Scientist: The target is a DUF2141 domain-containing protein from Glaciecola, possibly a single domain of it: MNLFQQLTLGSILVLSATAFTQAAEIQLTVSNIQVAKGSIQIAIFNSEETYNNGKAVVTKSIKVTADKLDVSFPNLIDGEYAIKLLHDENDNGRLDTNLVGMPTEGYGFSNNAGRFGPASYADANFAVVGDTPITINIR

The starting binder is a nanobody: QVQLVESGGALVQPGGSLRLSCAASGFTFNIWAIRWYRQAPGKEREWVAGMLVDYEKTSYEDSVKGRFTISRDDARNTVYLQMNSLKPEDTAVYYCNVLGAGDYWGQGTQVTVSS

A model of the two together, with the target as the first chain:
Amino acid sequence: MNLFQQLTLGSILVLSATAFTQAAEIQLTVSNIQVAKGSIQIAIFNSEETYNNGKAVVTKSIKVTADKLDVSFPNLIDGEYAIKLLHDENDNGRLDTNLVGMPTEGYGFSNNAGRFGPASYADANFAVVGDTPITINIR
Amino acid sequence: QVQLVESGGALVQPGGSLRLSCAASGFTFNIWAIRWYRQAPGKEREWVAGMLVDYEKTSYEDSVKGRFTISRDDARNTVYLQMNSLKPEDTAVYYCNVLGAGDYWGQGTQVTVSS
């Protein structure tokens, strides 16, 4: 290997640090939380199939202490994702729905979809490339 | 077209175990929760266990916590209630319930715990 190849290997090691940019992160802000009680249930899906089948790739439960919270989901692959939120105000896993099939407790979808009923993946999906901030308002 | 069919109810001695099954079919919409209720003679129906489907979050009524486990098998479209350390006060008709676009109920399965 010639001198240029040695310098290229050194540069490749520095550029190999750039391979870490493939690890993506969702930086979620949940806003408009009406009651500082219970927990926000978070489910993240990486395809229409998993979204429709309830097969989240990541789930998290976060205790509510304010009308807003921030949470990060690191170590993701770049791609399409969708997020479902539920405010379980009593932490008991018990839910009722309204006439359109949405929980009577607070809920949210990525892109703030689901204004008139459960959001489709087509309306809720968003692109994740590197560090991706997203805000979802509880409805 | 939504159907829920419970099975597995039986007569069992105190301290015994049963697994209830609930076969689900005809769901074409998002399901938010899967739940088990029970109704003892002369009493109101009471919530026993629940699962928030998308979040895989389970919850239990205090008197069954640690003894009962709710689970699901997506390949079979079936929900289970594993009941261990059964007591006479667990005697009831057990109902499977699905919450989605509406509130859907099975017909129930009888569990009797008696010496």

How does it sit, numbering each chain sequentially rather than by an antibody scheme?

Colleague: Every structure here, like every gain or loss, is computed rather than measured. In the binder's CDR2 loop, Tyr55 lies against target Gln41, Ile42, Ala43, Lys84 and Leu86, all in strands. Binder Asp54 forms a salt bridge with target Lys84, and binder Leu52 meets target Leu86, Gly93 and Leu95. CDR1's Trp32 rests on target Met102, Pro103 and Phe109. From the framework, Trp47 contacts target Arg94, and Asp74 pairs with target Lys55.

Scientist: If the binder carries p.Asp54Asn and p.Tyr55Ser, would you call it stronger or weaker?

Colleague: Much weaker, by prediction, so the start remains the reference, our best design so far. Asparagine cancels the charge facing target Lys84, and serine removes the ring covering the strands. No reliable pose emerges, and either loss could be responsible.

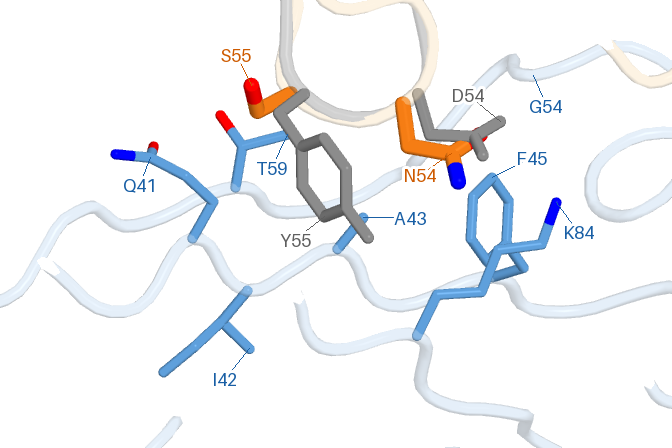
Substitutions p.Asp54Asn and p.Tyr55Ser laid onto the earlier pose near target Ala43, Phe45 and Lys84, with old side chains gray, new ones orange and target residues blue. These views use one predicted model apiece and draw its polar contacts as dashes; only those that persist from model to model count as bonds in the text.

Scientist: How do p.Leu99Asn and p.Gly100Arg, in CDR3, alter recognition of the target?

Colleague: Predicted recognition improves, and this becomes the reference. Binder Asn99 keeps leucine's contact with target Leu95, gives up target Thr97 and hydrogen-bonds to the backbone of target Gly101. An amide plausibly suits that loop backbone. Binder Arg100 finds no steady partner, while binder Asn30 gains a backbone-to-backbone hydrogen bond with target Asn52. Neither substitution can be credited alone.

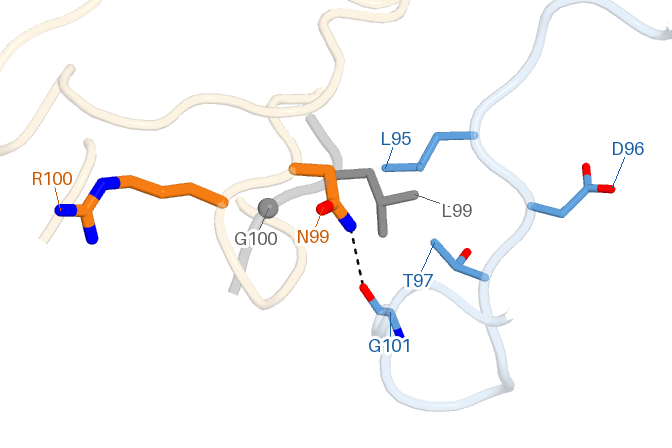
Substitutions p.Leu99Asn and p.Gly100Arg beside target Leu95, Thr97 and Gly101.

Scientist: Would p.Asp54Gly and p.Lys57Phe, in CDR2, disrupt binding?

Colleague: Yes, modelled binding suffers badly, with no dependable placement. Glycine cannot supply aspartate's salt bridge to target Lys84 or its side-chain contact with target Phe45. That again suggests the acid matters, though the lysine against target Gly93 changes too.

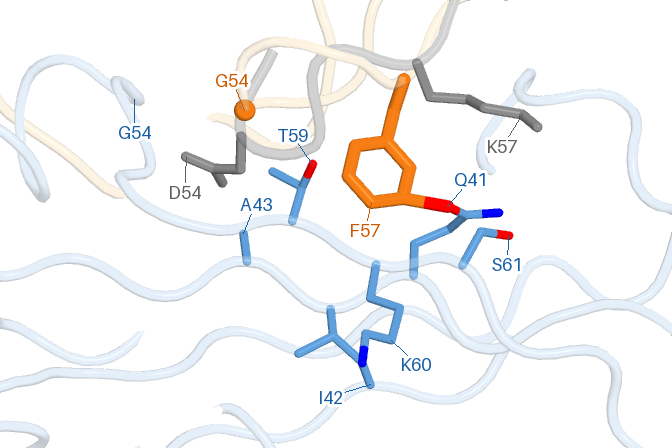
Substitutions p.Asp54Gly and p.Lys57Phe with target Gln41, Ala43 and Thr59.

Scientist: True or false: p.Ala101Phe with p.Asp103Asn, in CDR3, strengthens binding.

Colleague: True, predicted binding improves, and both carry forward. Where alanine only grazes target Met102, phenylalanine reaches target Met102, Pro103, Tyr107, Phe109, Gly117 and Pro118. Covering this largely nonpolar patch is the likelier explanation, since binder Asn103 stays peripheral, but the step doesn't separate them. Binder Asn30 also gains hydrogen bonds to target Lys84 and the backbone of target Ala119.

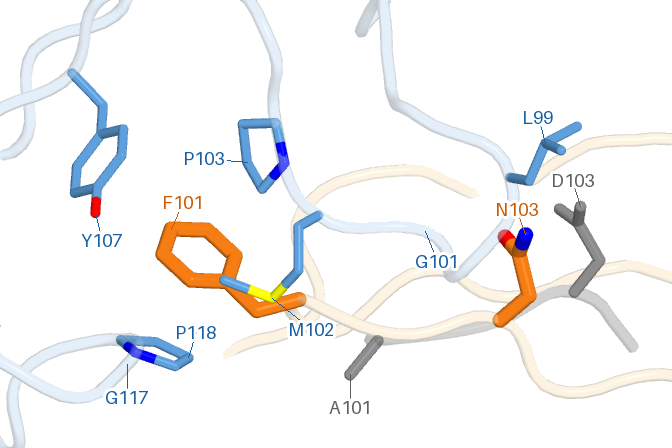
Substitutions p.Ala101Phe and p.Asp103Asn near target Met102, Pro103, Tyr107 and Pro118.

Scientist: With p.Val53Pro, p.Phe101Val and p.Asn103Phe, is the binder stronger or weaker?

Colleague: Far weaker in the prediction, and its position is uncertain. Valine is probably too short for the patch binder Phe101 covers. Binder positions 53 and 103 have little contact to lose, although proline could distort CDR2.

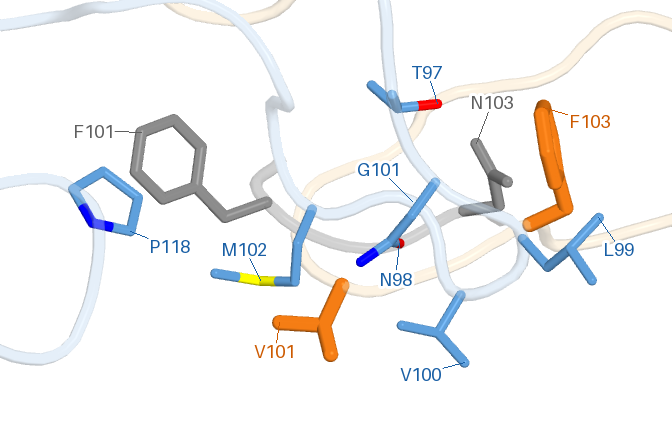
Substitutions p.Phe101Val and p.Asn103Phe laid onto the earlier pose near target Val100, Met102 and Pro118.

Scientist: What do p.Lys57Trp and p.Gly102Thr do to recognition?

Colleague: Computed recognition worsens sharply, leaving no trustworthy pose. In the reference, binder Lys57 touches target Gln41, and binder Gly102 shares a backbone hydrogen bond with target Gly101. Tryptophan may be too bulky, or threonine may disfavor a CDR3 shape that glycine allows.

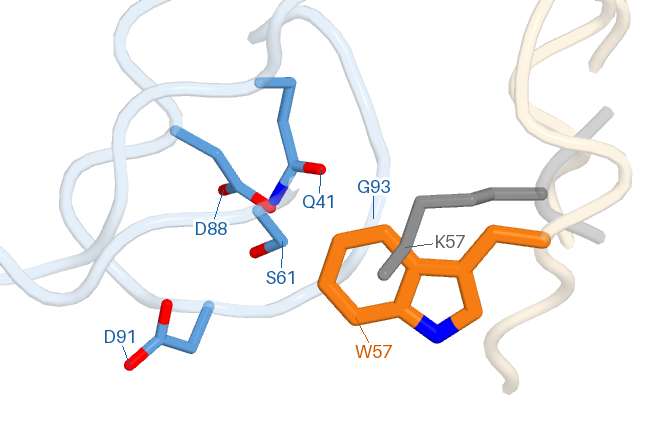
Substitution p.Lys57Trp with target Gln41, Asp88 and Gly93.

Scientist: Would p.Arg35Ser and p.Tyr55Lys disrupt binding?

Colleague: Yes, severely, according to the prediction, which settles on no clear arrangement. Serine probably cannot reach the backbone of target Leu95 as CDR1's Arg35 does. Lysine replaces a ring on the strands with a positive charge that target Lys84 might repel.

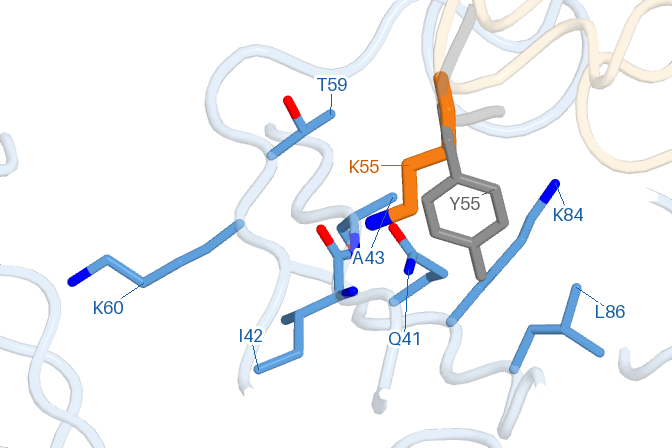
Substitution p.Tyr55Lys laid onto the earlier pose near target Ala43, Lys84 and Leu86.

Scientist: True or false: p.Phe29Gln with p.Tyr55Gln strengthens binding.

Colleague: False; expected binding is much weaker, without a convincing pose. The binder loses the ring that CDR1 sets against target Asn52, along with the one on the strands. Serine, lysine and glutamine at binder position 55 all point to a need for a ring, though each arrives with another substitution.

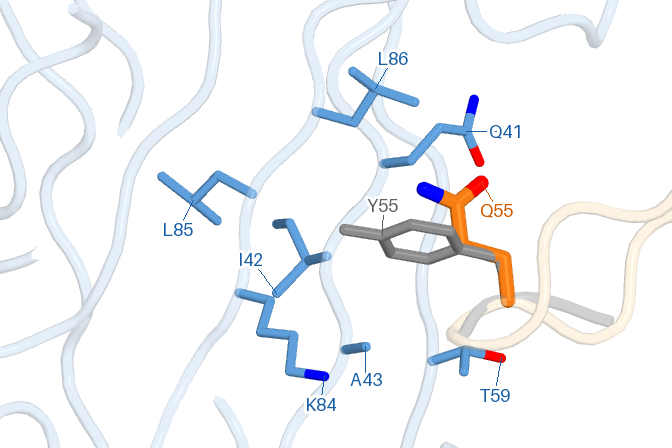
Substitution p.Tyr55Gln laid onto the earlier pose near target Gln41, Ala43 and Leu86.

Scientist: Would you call a binder with p.Phe29Lys, p.Arg35Asn and p.Tyr55Phe stronger or weaker?

Colleague: Stronger, as modelled, and it becomes the reference. Binder Phe55 gives up tyrosine's hydrogen bonds to the target backbone at Lys84 and Leu86, but keeps its packing and extends it to target Lys84 and Leu85. The ring therefore seems more important than the hydroxyl. Binder Lys29 still meets target Asn52, binder Asn35 has no lasting contact, and binder Glu56 now touches target Thr59. Which substitution drives the gain is unresolved.

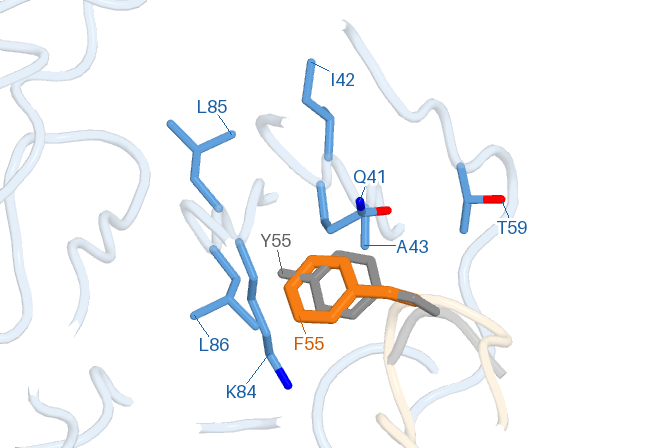
Substitution p.Tyr55Phe beside target Ala43, Lys84, Leu85 and Leu86.

Scientist: How do p.Lys29Ser and p.Ser59Glu alter recognition?

Colleague: Predicted recognition worsens greatly. In CDR2, Glu59 still touches target Gly93 but lacks serine's hydrogen bond to its backbone; a carboxylate cannot donate one. Binder Ser29 stays against target Asn52, yet neighboring Asn30 loses its backbone bond to that residue. Both loops may be less well anchored.

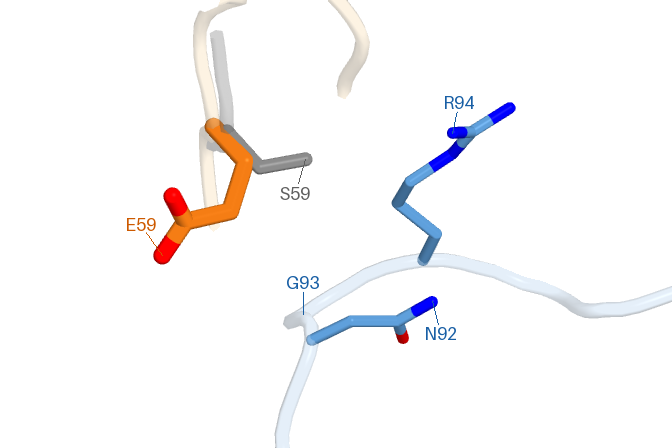
Substitution p.Ser59Glu beside target Asn92, Gly93 and Arg94.

Scientist: Would p.Val53Asn, p.Lys57Asn and p.Phe101Gly disrupt binding?

Colleague: Yes, computed binding falls steeply, and the binder cannot be placed with confidence. Glycine removes the whole side chain covering target Met102, Pro103 and Tyr107. That seems the largest loss, although the CDR2 substitutions, one beside target Gln41, may contribute.

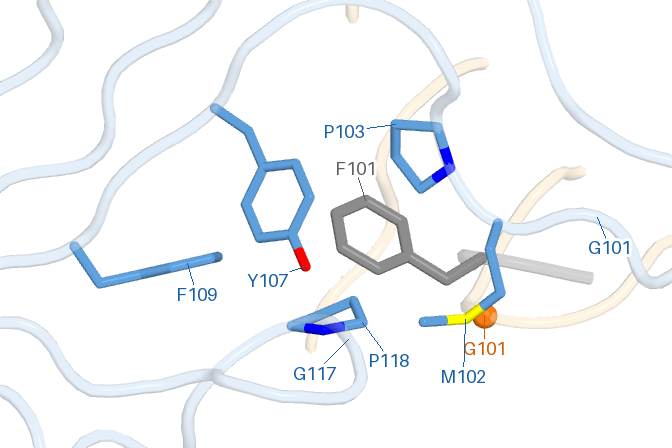
Substitution p.Phe101Gly with target Met102, Pro103, Tyr107 and Pro118.

Scientist: True or false: p.Ile31Leu with p.Phe101Pro strengthens binding.

Colleague: False; modelled binding is far weaker. Binder Pro101 merely brushes target Val100 and Gly101, abandoning the nonpolar patch. CDR1's position 31 has little contact either way, but binder Asn30 loses its backbone bond to target Asn52. Like valine and glycine, proline apparently lacks phenylalanine's reach.

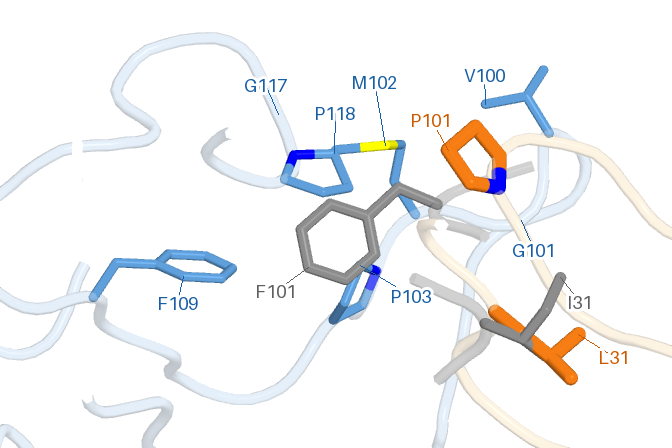
Substitutions p.Phe101Pro and p.Ile31Leu with target Val100, Gly101, Met102 and Pro118.

Scientist: With p.Asn30Ser and p.Lys57Thr, is the result stronger or weaker?

Colleague: Weaker, by prediction. Binder Ser30 retains a hydrogen bond to target Lys84 but loses those to the target backbone at Asn52 and Ala119, so it seems only a partial replacement. Binder position 57 also trades target Gln41 for target Gly93, which clouds the cause.

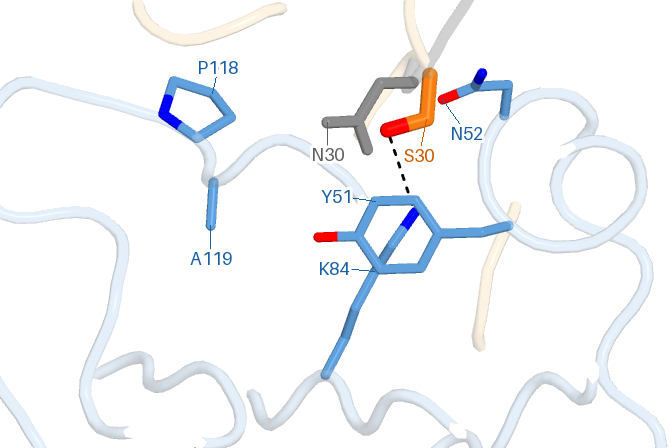
Substitution p.Asn30Ser near target Asn52, Lys84 and Ala119.

Scientist: How does recognition respond to p.Ala33Val, p.Val53Leu and p.Arg100Ser?

Colleague: It is predicted to become much worse. The direct contacts don't explain why: CDR1's position 33 still meets target Leu95, and the other two hardly engage the target. Binder Leu52 loses target Leu95, and binder Asn30 its backbone bond to target Asn52, so the loops may have shifted.

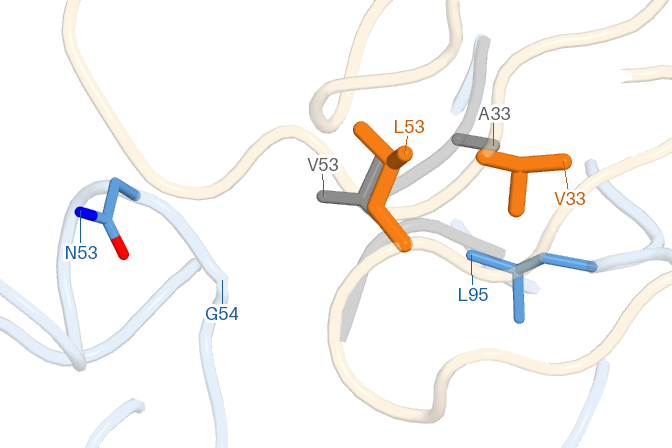
Substitutions p.Ala33Val and p.Val53Leu near target Asn53, Gly54 and Leu95.

Scientist: Would p.Val53Ala and p.Lys57Arg disrupt binding?

Colleague: Yes, expected binding drops heavily, and the binder sits differently. Its Ala53 makes a backbone hydrogen bond with target Leu95, while its Arg57 leaves target Gln41 for target Pro118, close to the like charge of target Lys84. Even conservative substitutions can rearrange a modelled interface.

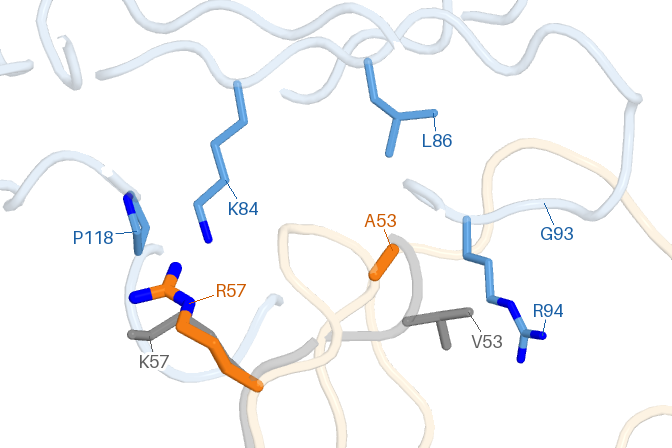
Substitutions p.Lys57Arg and p.Val53Ala near target Lys84, Leu86 and Pro118, with the old binder laid onto the new pose.

Scientist: True or false: p.Lys29Phe with p.Arg100Gly, both restoring starting residues, strengthens binding.

Colleague: False; computed binding is much weaker. Binder Gly100 and Phe101 gain backbone hydrogen bonds with target Gly101, but binder Phe29 loses hold of target Asn52, and binder Asn30 loses its bonds to target Asn52 and Ala119. The CDR1 losses may outweigh the gains. Since binder Phe29 does contact the target in earlier references, its behavior seems to depend on context.

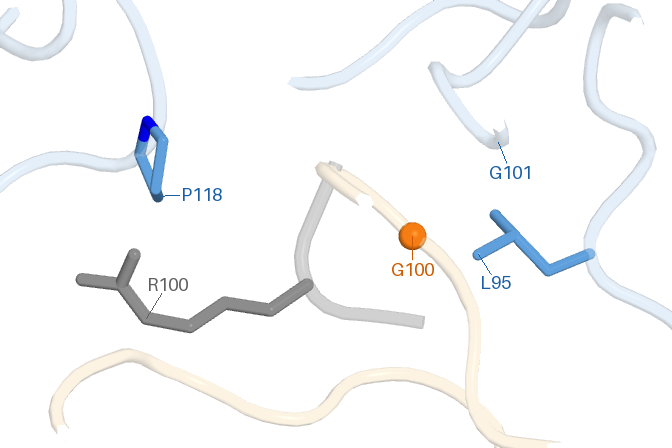
Substitution p.Arg100Gly near target Leu95, Gly101 and Pro118.

Scientist: If p.Asn30Ile and p.Leu52Phe are made, is the binder stronger or weaker?

Colleague: Far weaker, as predicted. Binder Phe52 meets the same residues as leucine, target Leu86 and Gly93 to Leu95, so its bulk finds no new partner. Binder Ile30 rests against target Tyr51, Lys84 and Pro118 but makes none of asparagine's hydrogen bonds. Their loss is a plausible cause, though crowding by the new ring is possible.

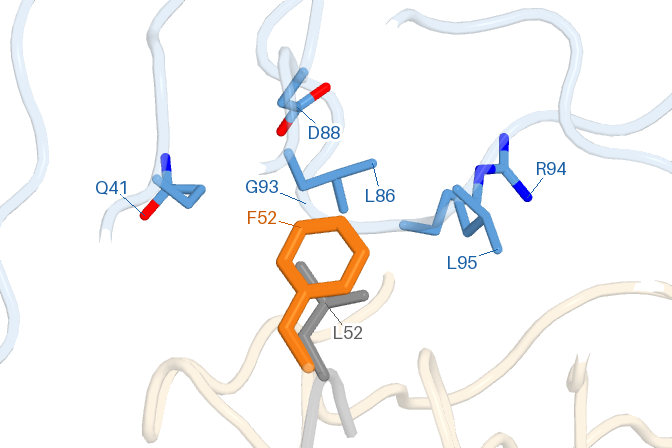
Substitution p.Leu52Phe beside target Leu86, Gly93, Arg94 and Leu95.

Scientist: Which design is best overall?

Colleague: The reference carrying p.Phe29Lys, p.Arg35Asn, p.Tyr55Phe, p.Leu99Asn, p.Gly100Arg, p.Ala101Phe and p.Asp103Asn. It has a confidently modelled interface and is predicted to be far better than the start: QVQLVESGGALVQPGGSLRLSCAASGFTKNIWAINWYRQAPGKEREWVAGMLVDFEKTSYEDSVKGRFTISRDDARNTVYLQMNSLKPEDTAVYYCNVNRFGNYWGQGTQVTVSS

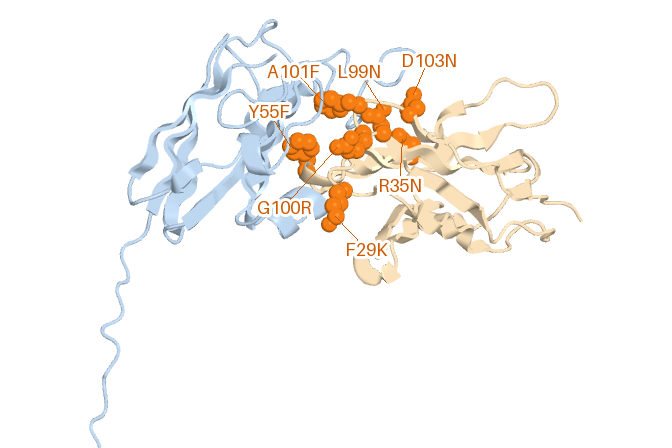
The whole final complex, with the target pale blue, the binder pale orange and side chains that differ from the start as orange spheres.

Scientist: What does this target want from a binder?

Colleague: The predictions favor aromatic rings at binder position 55, on the target strands around Ala43 and Leu86, and at binder position 101, on the patch around target Pro103 and Tyr107. Binder Trp32 and Leu52 add nonpolar packing against target Leu86 and Leu95.

They also favor well-placed polar groups: an acid at binder position 54 for target Lys84, asparagine at binder position 30 linking target Asn52, Lys84 and Ala119, and binder Ser59, Asn99 and Gly102 for hydrogen bonds to the target's loop backbone.

They argue against replacing either ring with a small or polar side chain, removing that acid, or disturbing binder Asn30's backbone bond. Every variant replacing binder Val53, Lys57 or Arg100 also fares worse, so sparse contact is no assurance that a position is free to change. Because the substitutions all come in combinations, these preferences remain inferences.